# Tuning a minibinder against a winged helix-turn-helix regulator

The target is a winged helix-turn-helix transcriptional regulator from Bacillales.

Target sequence: MDWGDLVEYHKALSDKTRLRILALLKVEDLCVCELVEILQISQPAVSQHMRKLKNAKLVKERRSGQWVFYSLDGSMYPFFEKVLQSLPSASEEIKQLKASGLKVLCD

The binder has 82 residues, forming two helices and an aspartate-rich tail.

Starting sequence: SNSSDEQFKKALIMIAEQLYEHLKPMLEEEKKQGKDDDETEKILEVLKELINKILKSVYNDGDDDDDDDDDDDDDDDDDDDG

This is the structural model for those sequences.
Amino acid sequence: MDWGDLVEYHKALSDKTRLRILALLKVEDLCVCELVEILQISQPAVSQHMRKLKNAKLVKERRSGQWVFYSLDGSMYPFFEKVLQSLPSASEEIKQLKASGLKVLCD
Amino acid sequence: SNSSDEQFKKALIMIAEQLYEHLKPMLEEEKKQGKDDDETEKILEVLKELINKILKSVYNDGDDDDDDDDDDDDDDDDDDDG
Repeated sequence: MDWGDLVEYHKALSDKTRLRILALLKVEDLCVCELVEILQISQPAVSQHMRKLKNAKLVKERRSGQWVFYSLDGSMYPFFEKVLQSLPSASEEIKQLKASGLKVLCD
Repeated sequence: SNSSDEQFKKALIMIAEQLYEHLKPMLEEEKKQGKDDDETEKILEVLKELINKILKSVYNDGDDDDDDDDDDDDDDDDDDDG
């Protein structure tokens, strides 16, 4: 792990919205439309946050049908686990998304 | 103003601590080897920018005005308008 990796890691983590995204992904893999619904920001803004997180290797994506889902990664950073443990629980936000019937509405 | 926001502030502080702990020995090693001052300066500038961004995120919520926005704890003193 080199200097550039550490810089990208810290740049990606230096934003409250990206930390909130990570707290959500601790609970469940999510697609962009679900993140838009929970975070209440525009889809281009969510996509840019996800690109920054993916470029830092903190999240990974997988395709399921025509949708892209994001999940936690960060396996290359042993110190990332301590950051994850410090994030507030997003379990209630995910539970409310499911109760409203919006989870997996990404067609 | 709520407990979730406070927890995100603590996470940002922990990230700043990690940044310091990772970068401090790297900067000391660069200086010890007599490396190009230009590269050291670029590293210091990146560190300053990241630290300022983290600190602004952590402490920004009371920075705009004089008025404290944590109203849970500071209800008005009551007036002694006598």

The site on the target is mostly helical. It combines hydrophobic residues, including W3, L6, L13, L19, F79 and V83, with polar Y9, H10, S14 and S86 and basic K16 and R20. All structures and binding outcomes here are computed, not measured. Each mutant is built on and compared with the incumbent, the best design so far.

## 1. H22F

Variant H22F has a predicted affinity similar to that of the starting design. In the binder's first helix, H22 rests against target L6 and F79. Phenylalanine keeps a ring but cannot hydrogen-bond. The mutant cannot be placed reliably on the target, so contacts offer no explanation. The starting design remains the incumbent.

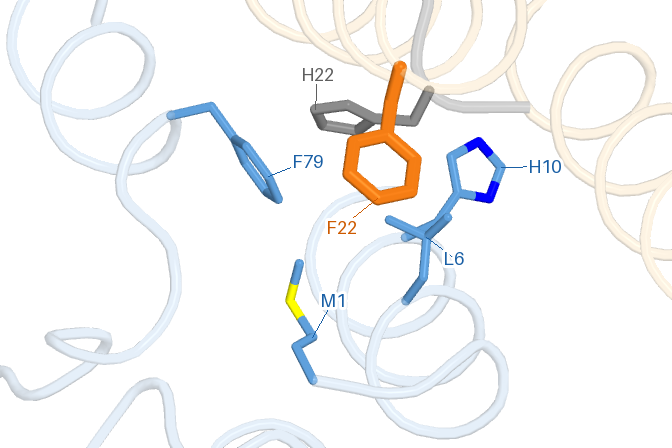
H22F near target M1, L6, H10 and F79, with the old side chain gray, the new one orange and target residues blue. Only one of the repeated predictions is pictured each time, with dashes for its possible hydrogen bonds; the text follows the consensus of the predictions, so the two can differ.

## 2. L19A+M26L

The L19A+M26L mutant, set against the incumbent, is predicted to be a stronger binder. Both first-helix positions keep their partners, with A19 against target H10 and L26 against target W3. The binder shifts, however: its M14 reaches target V83, and its H22 hydrogen-bonds to target H10. A smaller residue at 19 may let the helix settle differently, though neither change is tested alone. Both carry forward.

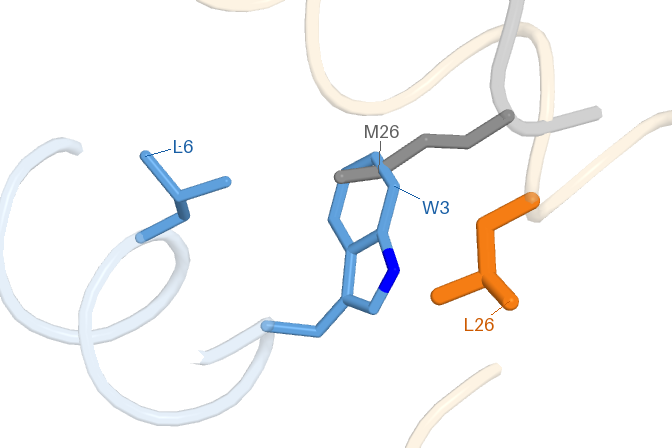
M26L beside target W3 and L6.

## 3. I15V+D64W+D70Y

With I15V+D64W+D70Y, the binder is expected to grip the target about as well. In the first helix, the shorter V15 keeps target L13 and V83 but loses target L19. In the tail, W64 leans on target K16, which aspartate only grazed, while Y70 gives up faint contacts with target H49 and K52. Gains and losses may cancel, and none of the changes is kept.

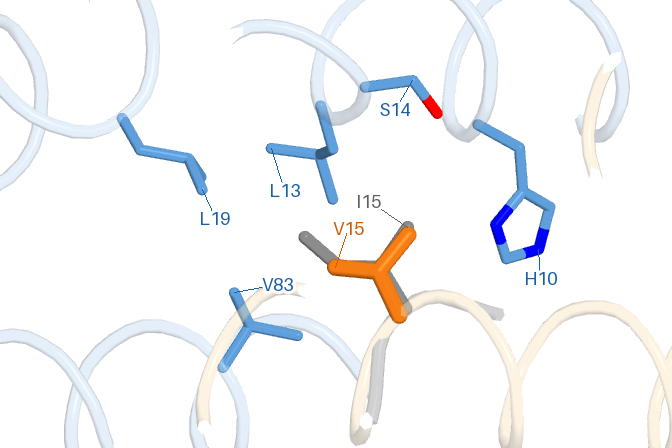
I15V among target H10, L13, S14, L19 and V83.

## 4. Q18L+D74Q

The Q18L+D74Q mutant's predicted affinity decreases. Binder Q18, in the first helix, hydrogen-bonds to target Y9 and the backbone of target F79, whereas tail residue D74 has no stable partner. Leucine's side chain cannot make those bonds, which is the likely cost, but the changes come together and the mutant's placement is uncertain. Both are dropped.

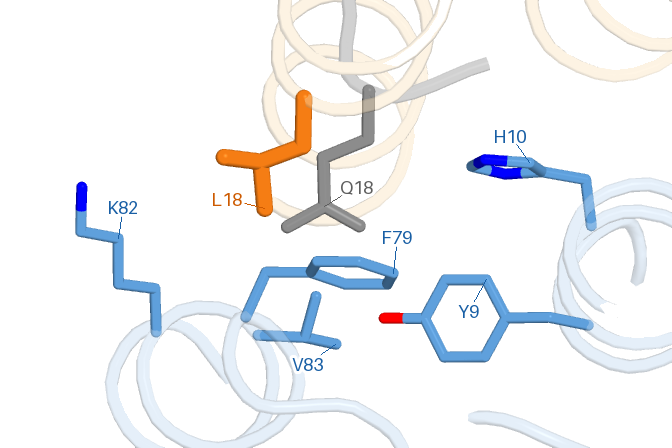
Q18L near target Y9, H10, F79, K82 and V83.

## 5. D65N+D74E

Variant D65N+D74E is similar to the incumbent in computed affinity. One change removes a negative charge and the other lengthens an acidic side chain, but neither tail position holds the target before or after. The incumbent stays.

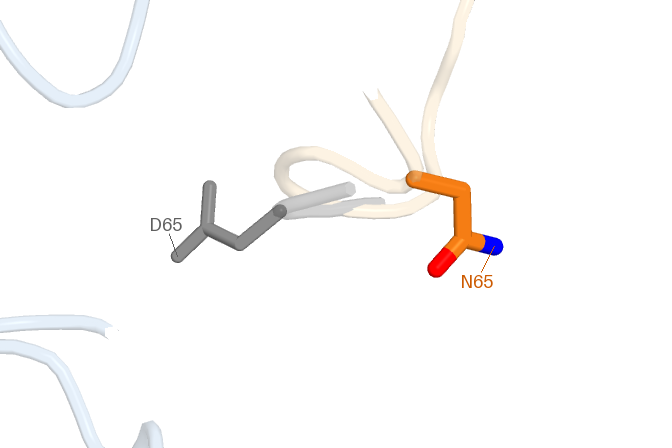
D65N, with the old binder overlaid on the new pose and no target residue close enough to draw.

## 6. S57I

Set against the incumbent, S57I is a stronger binder in the prediction. Serine at this second-helix position has no lasting contact, while isoleucine brushes target S14. Elsewhere, binder H22 and L47 come to rest against target H10. The direct contact is light, so the larger hydrophobic side chain may act partly by adjusting how the helices sit. S57I is kept.

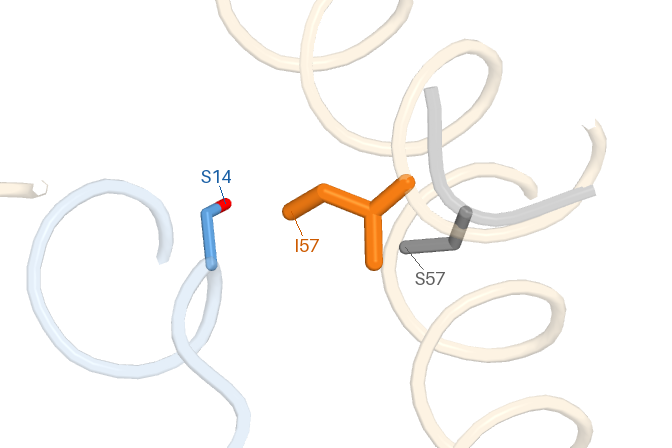
S57I beside target S14, with the old binder overlaid on the new pose.

## 7. A11T+I15V+I43N

With A11T+I15V+I43N, the binder is predicted to grip better. In the first helix, A11 only skims target L19, S86 and L87. Threonine packs against them and hydrogen-bonds to both the side chain and backbone of S86, its methyl and hydroxyl groups suiting this mixed patch.

Binder V15 keeps only target L13 here, and second-helix N43 keeps target W3 but loses V7. Binder L23 gains target W3, L6 and V7, while binder L47 leaves target H10. T11 is the most plausible contributor, although it is not isolated. All three changes carry forward.

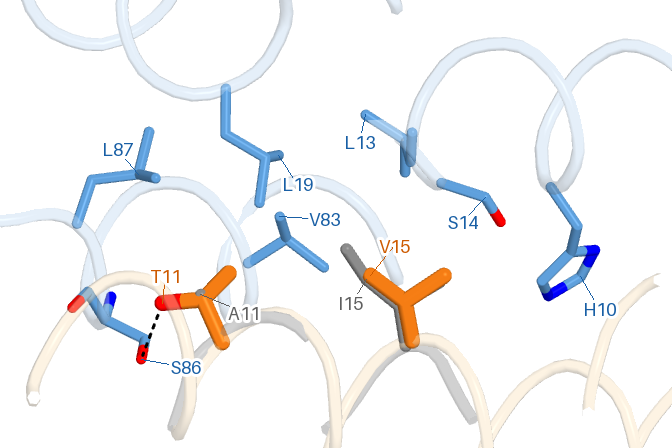
I15V and A11T among target H10, L13, S14, L19, V83, S86 and L87.

## 8. N43Q

The N43Q mutant's modelled affinity falls. Glutamine still meets target W3, and binder V15 gains target V83, but binder L23 loses target L6 and V7, and binder L27 loses target W3. The extra methylene may nudge this end of the binder away. N43 stays.

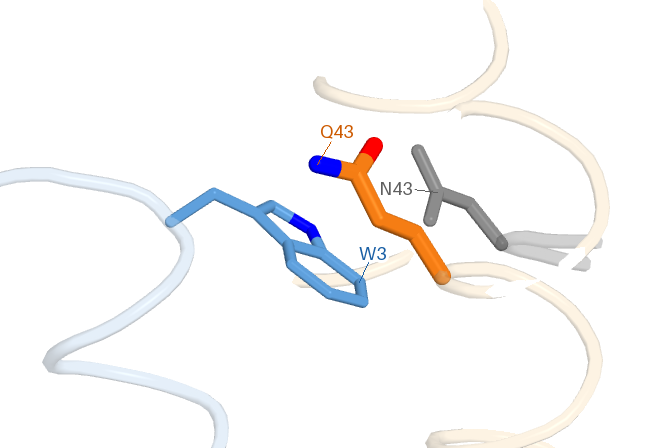
N43Q beside target W3.

## 9. D72A

Variant D72A shows much the same predicted affinity as the incumbent. Neither aspartate nor alanine engages the target steadily from this tail position, suggesting that its charge matters little. The change is not kept.

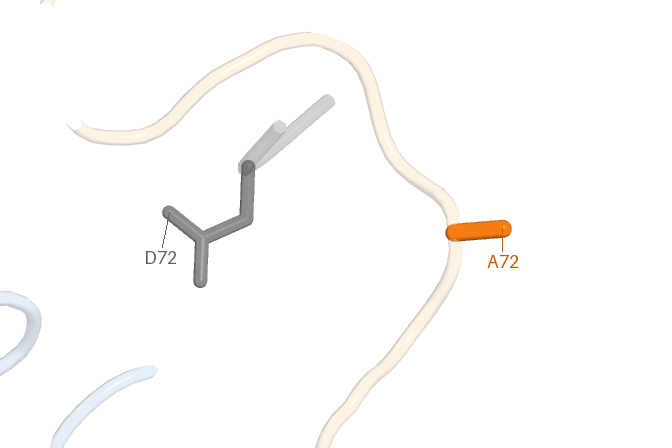
D72A, with the old binder superimposed on the new pose and no target residue within drawing range.

## 10. I57G

The I57G mutant is predicted to be a weaker binder than the incumbent. Isoleucine lightly touches target S14, D15 and K16, and glycine loses these contacts. Packing also disappears between binder Q18 and target F79, and between binder K53 and target S14. Glycine offers no side chain and may also loosen the helix. I57 is retained.

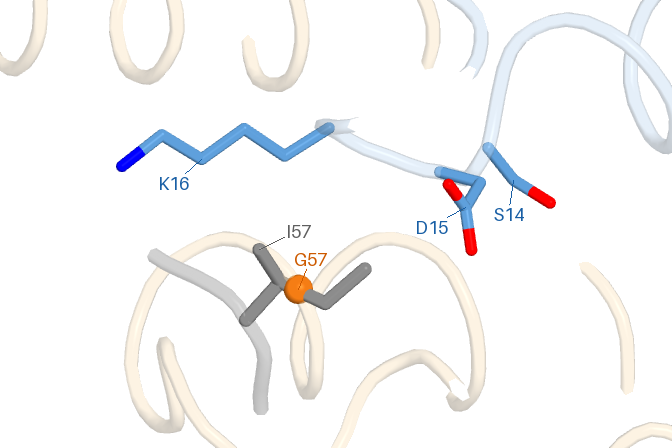
I57G near target S14, D15 and K16.

## 11. D71A

With D71A, the modelled grip is about the same. This tail position has no settled partner in either form. Binder I57 packs more closely against target K16, without evident benefit, and the incumbent stands.

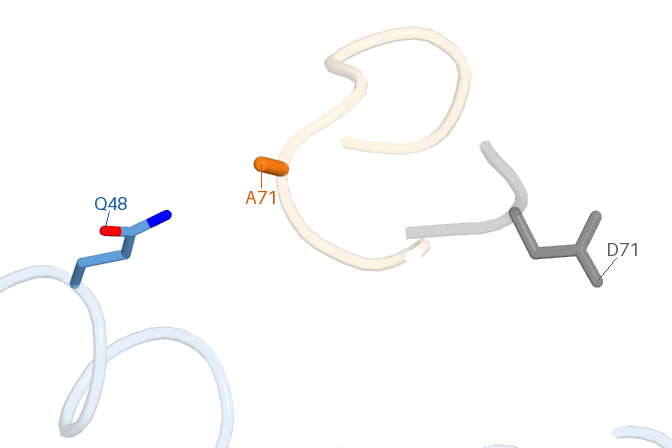
D71A near target Q48, with the old binder overlaid on the new pose.

## 12. F8L

The F8L mutant's predicted affinity increases. Early in the first helix, F8 lies against target K16, L19, R20, L87 and P88, of which leucine keeps L19, R20 and P88. Meanwhile, binder Q7 gains a hydrogen bond to the backbone of target S86, and binder I57 packs against target K16. The smaller side chain touches less but may let its neighbours approach more closely. F8L is adopted.

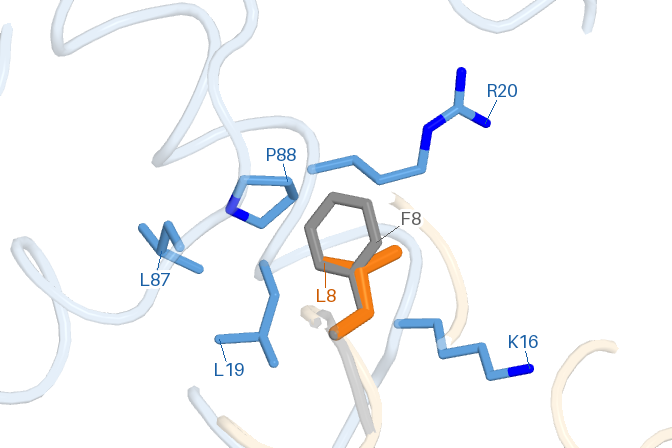
F8L among target K16, L19, R20, L87 and P88.

## 13. D36Y+E39R

Variant D36Y+E39R has lower computed affinity than the incumbent. Binder position 36, in the loop between the helices, and position 39, in the second helix, make no stable target contact before or after. Binder V46 loses target W3, but the contacts do not clearly explain the decline. The pair is set aside.

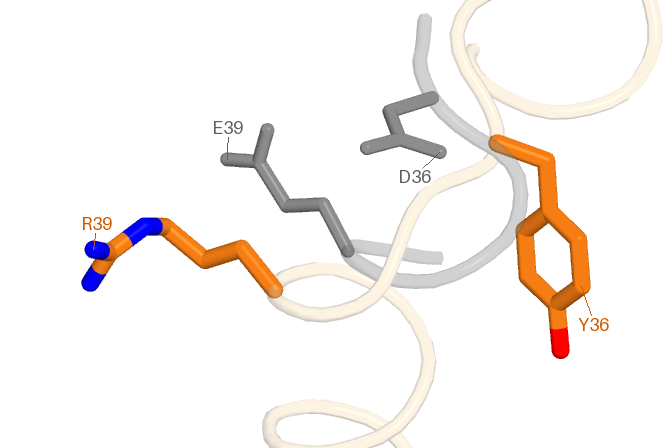
D36Y and E39R, with no target residue near enough to show.

## 14. D69L

The D69L mutant, set against the incumbent, is predicted to be an equivalent binder. Leucine reaches target Q48, whereas aspartate had no regular partner. A new contact from a presumably flexible tail may not repay the cost of holding it still. D69 stays.

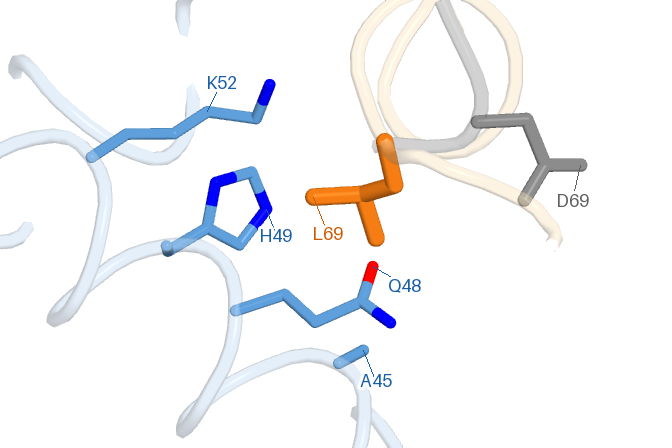
D69L near target A45, Q48, H49 and K52, with the old binder overlaid on the new pose.

## 15. V15Q+H22Y

With V15Q+H22Y, the binder is expected to grip far worse. Binder V15 sits against target L13 and V83. Glutamine keeps L13 and hydrogen-bonds to target H10 and S14, but loses V83. Tyrosine at 22 keeps target F79 while losing target L6 and the histidine's bond to H10.

New hydrogen bonds may not compensate for burying a polar group in a hydrophobic spot, and tyrosine may fit poorly. The neutral H22F result hints that position 15 matters more, but it comes from an earlier design. Neither change is kept.

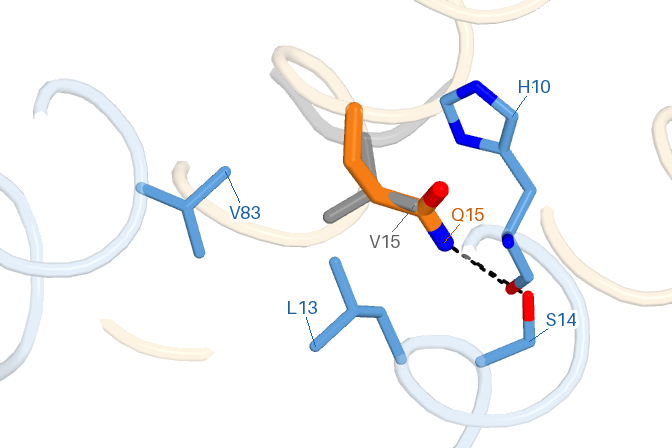
V15Q among target H10, L13, S14 and V83.

## 16. T11V+A19L

The predicted affinity of T11V+A19L drops. Valine resembles threonine in shape and preserves packing with target L19, S86 and L87, but the hydrogen bonds to S86 vanish, as does the one from binder Q7. Leucine at binder position 19 still meets target H10. The missing hydroxyl, the restored bulk or both could be responsible. The incumbent holds.

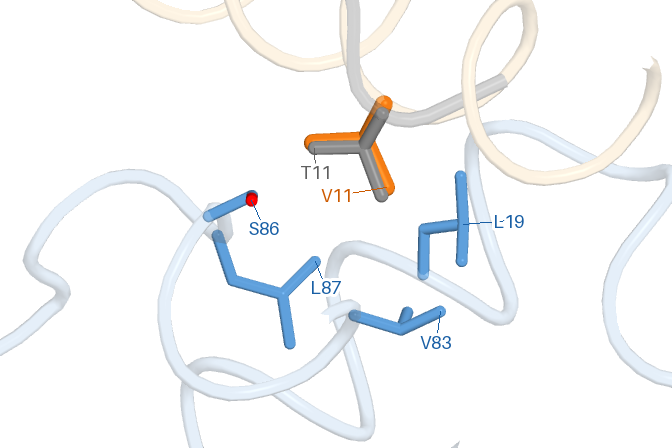
T11V beside target L19, V83, S86 and L87.

## 17. P25M+E39R

Variant P25M+E39R has higher predicted affinity than the incumbent. Late in the first helix, P25 has no steady partner, whereas methionine lies against target W3. Replacing proline may also regularize the helix. Binder N43, V46 and L47 gain target V7, K11 and H10 respectively, while binder L23 loses target W3, L6 and V7.

Position 39 still makes no lasting contact, and E39R also appears in the weaker mutant 13. P25M is therefore the likelier cause, though it is not tested alone. Both changes are kept.

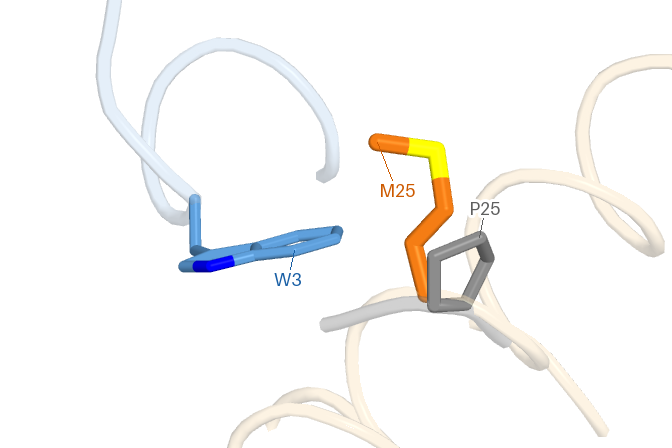
P25M beside target W3.

## The final design

The best design is mutant 17, which carries F8L+A11T+I15V+L19A+P25M+M26L+E39R+I43N+S57I. It is predicted to bind far better than the starting design, and its interface is modelled with confidence.

Final sequence: SNSSDEQLKKTLIMVAEQAYEHLKMLLEEEKKQGKDDDRTEKNLEVLKELINKILKIVYNDGDDDDDDDDDDDDDDDDDDDG

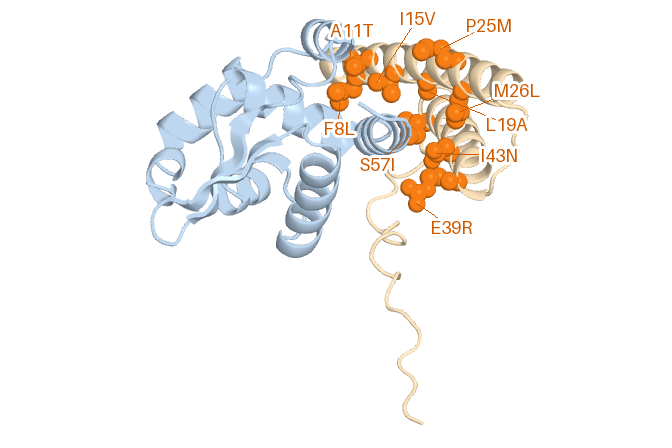
The whole final complex, with the target pale blue, the binder pale orange and side chains that differ from the start as orange spheres.

## What this target wants from a binder

The predictions favor a first helix with modestly sized hydrophobic side chains: leucine at 8 against target L19, R20 and P88, valine or isoleucine at 15 against target L13 and V83, and alanine at 19 against target H10. Methionine at 25 and leucine at 26 cover target W3. Several of these preferences rest on combined changes.

Polar groups are favored at particular points along this face. Binder Q7 and T11 hydrogen-bond to target S86, Q18 to target Y9 and the F79 backbone, and H22 to target H10, while binder D5 forms a salt bridge with target K16. In the second helix, V46, L47 and L50 cover target V7, H10 and K11, with asparagine preferred over glutamine at 43 and isoleucine over serine or glycine at 57.

The predictions argue against removing the hydrogen-bonding groups at binder positions 11 and 18, and most strongly against pairing glutamine at 15 with tyrosine at 22. Changes to the acidic tail bring no predicted gain, even when they add a contact.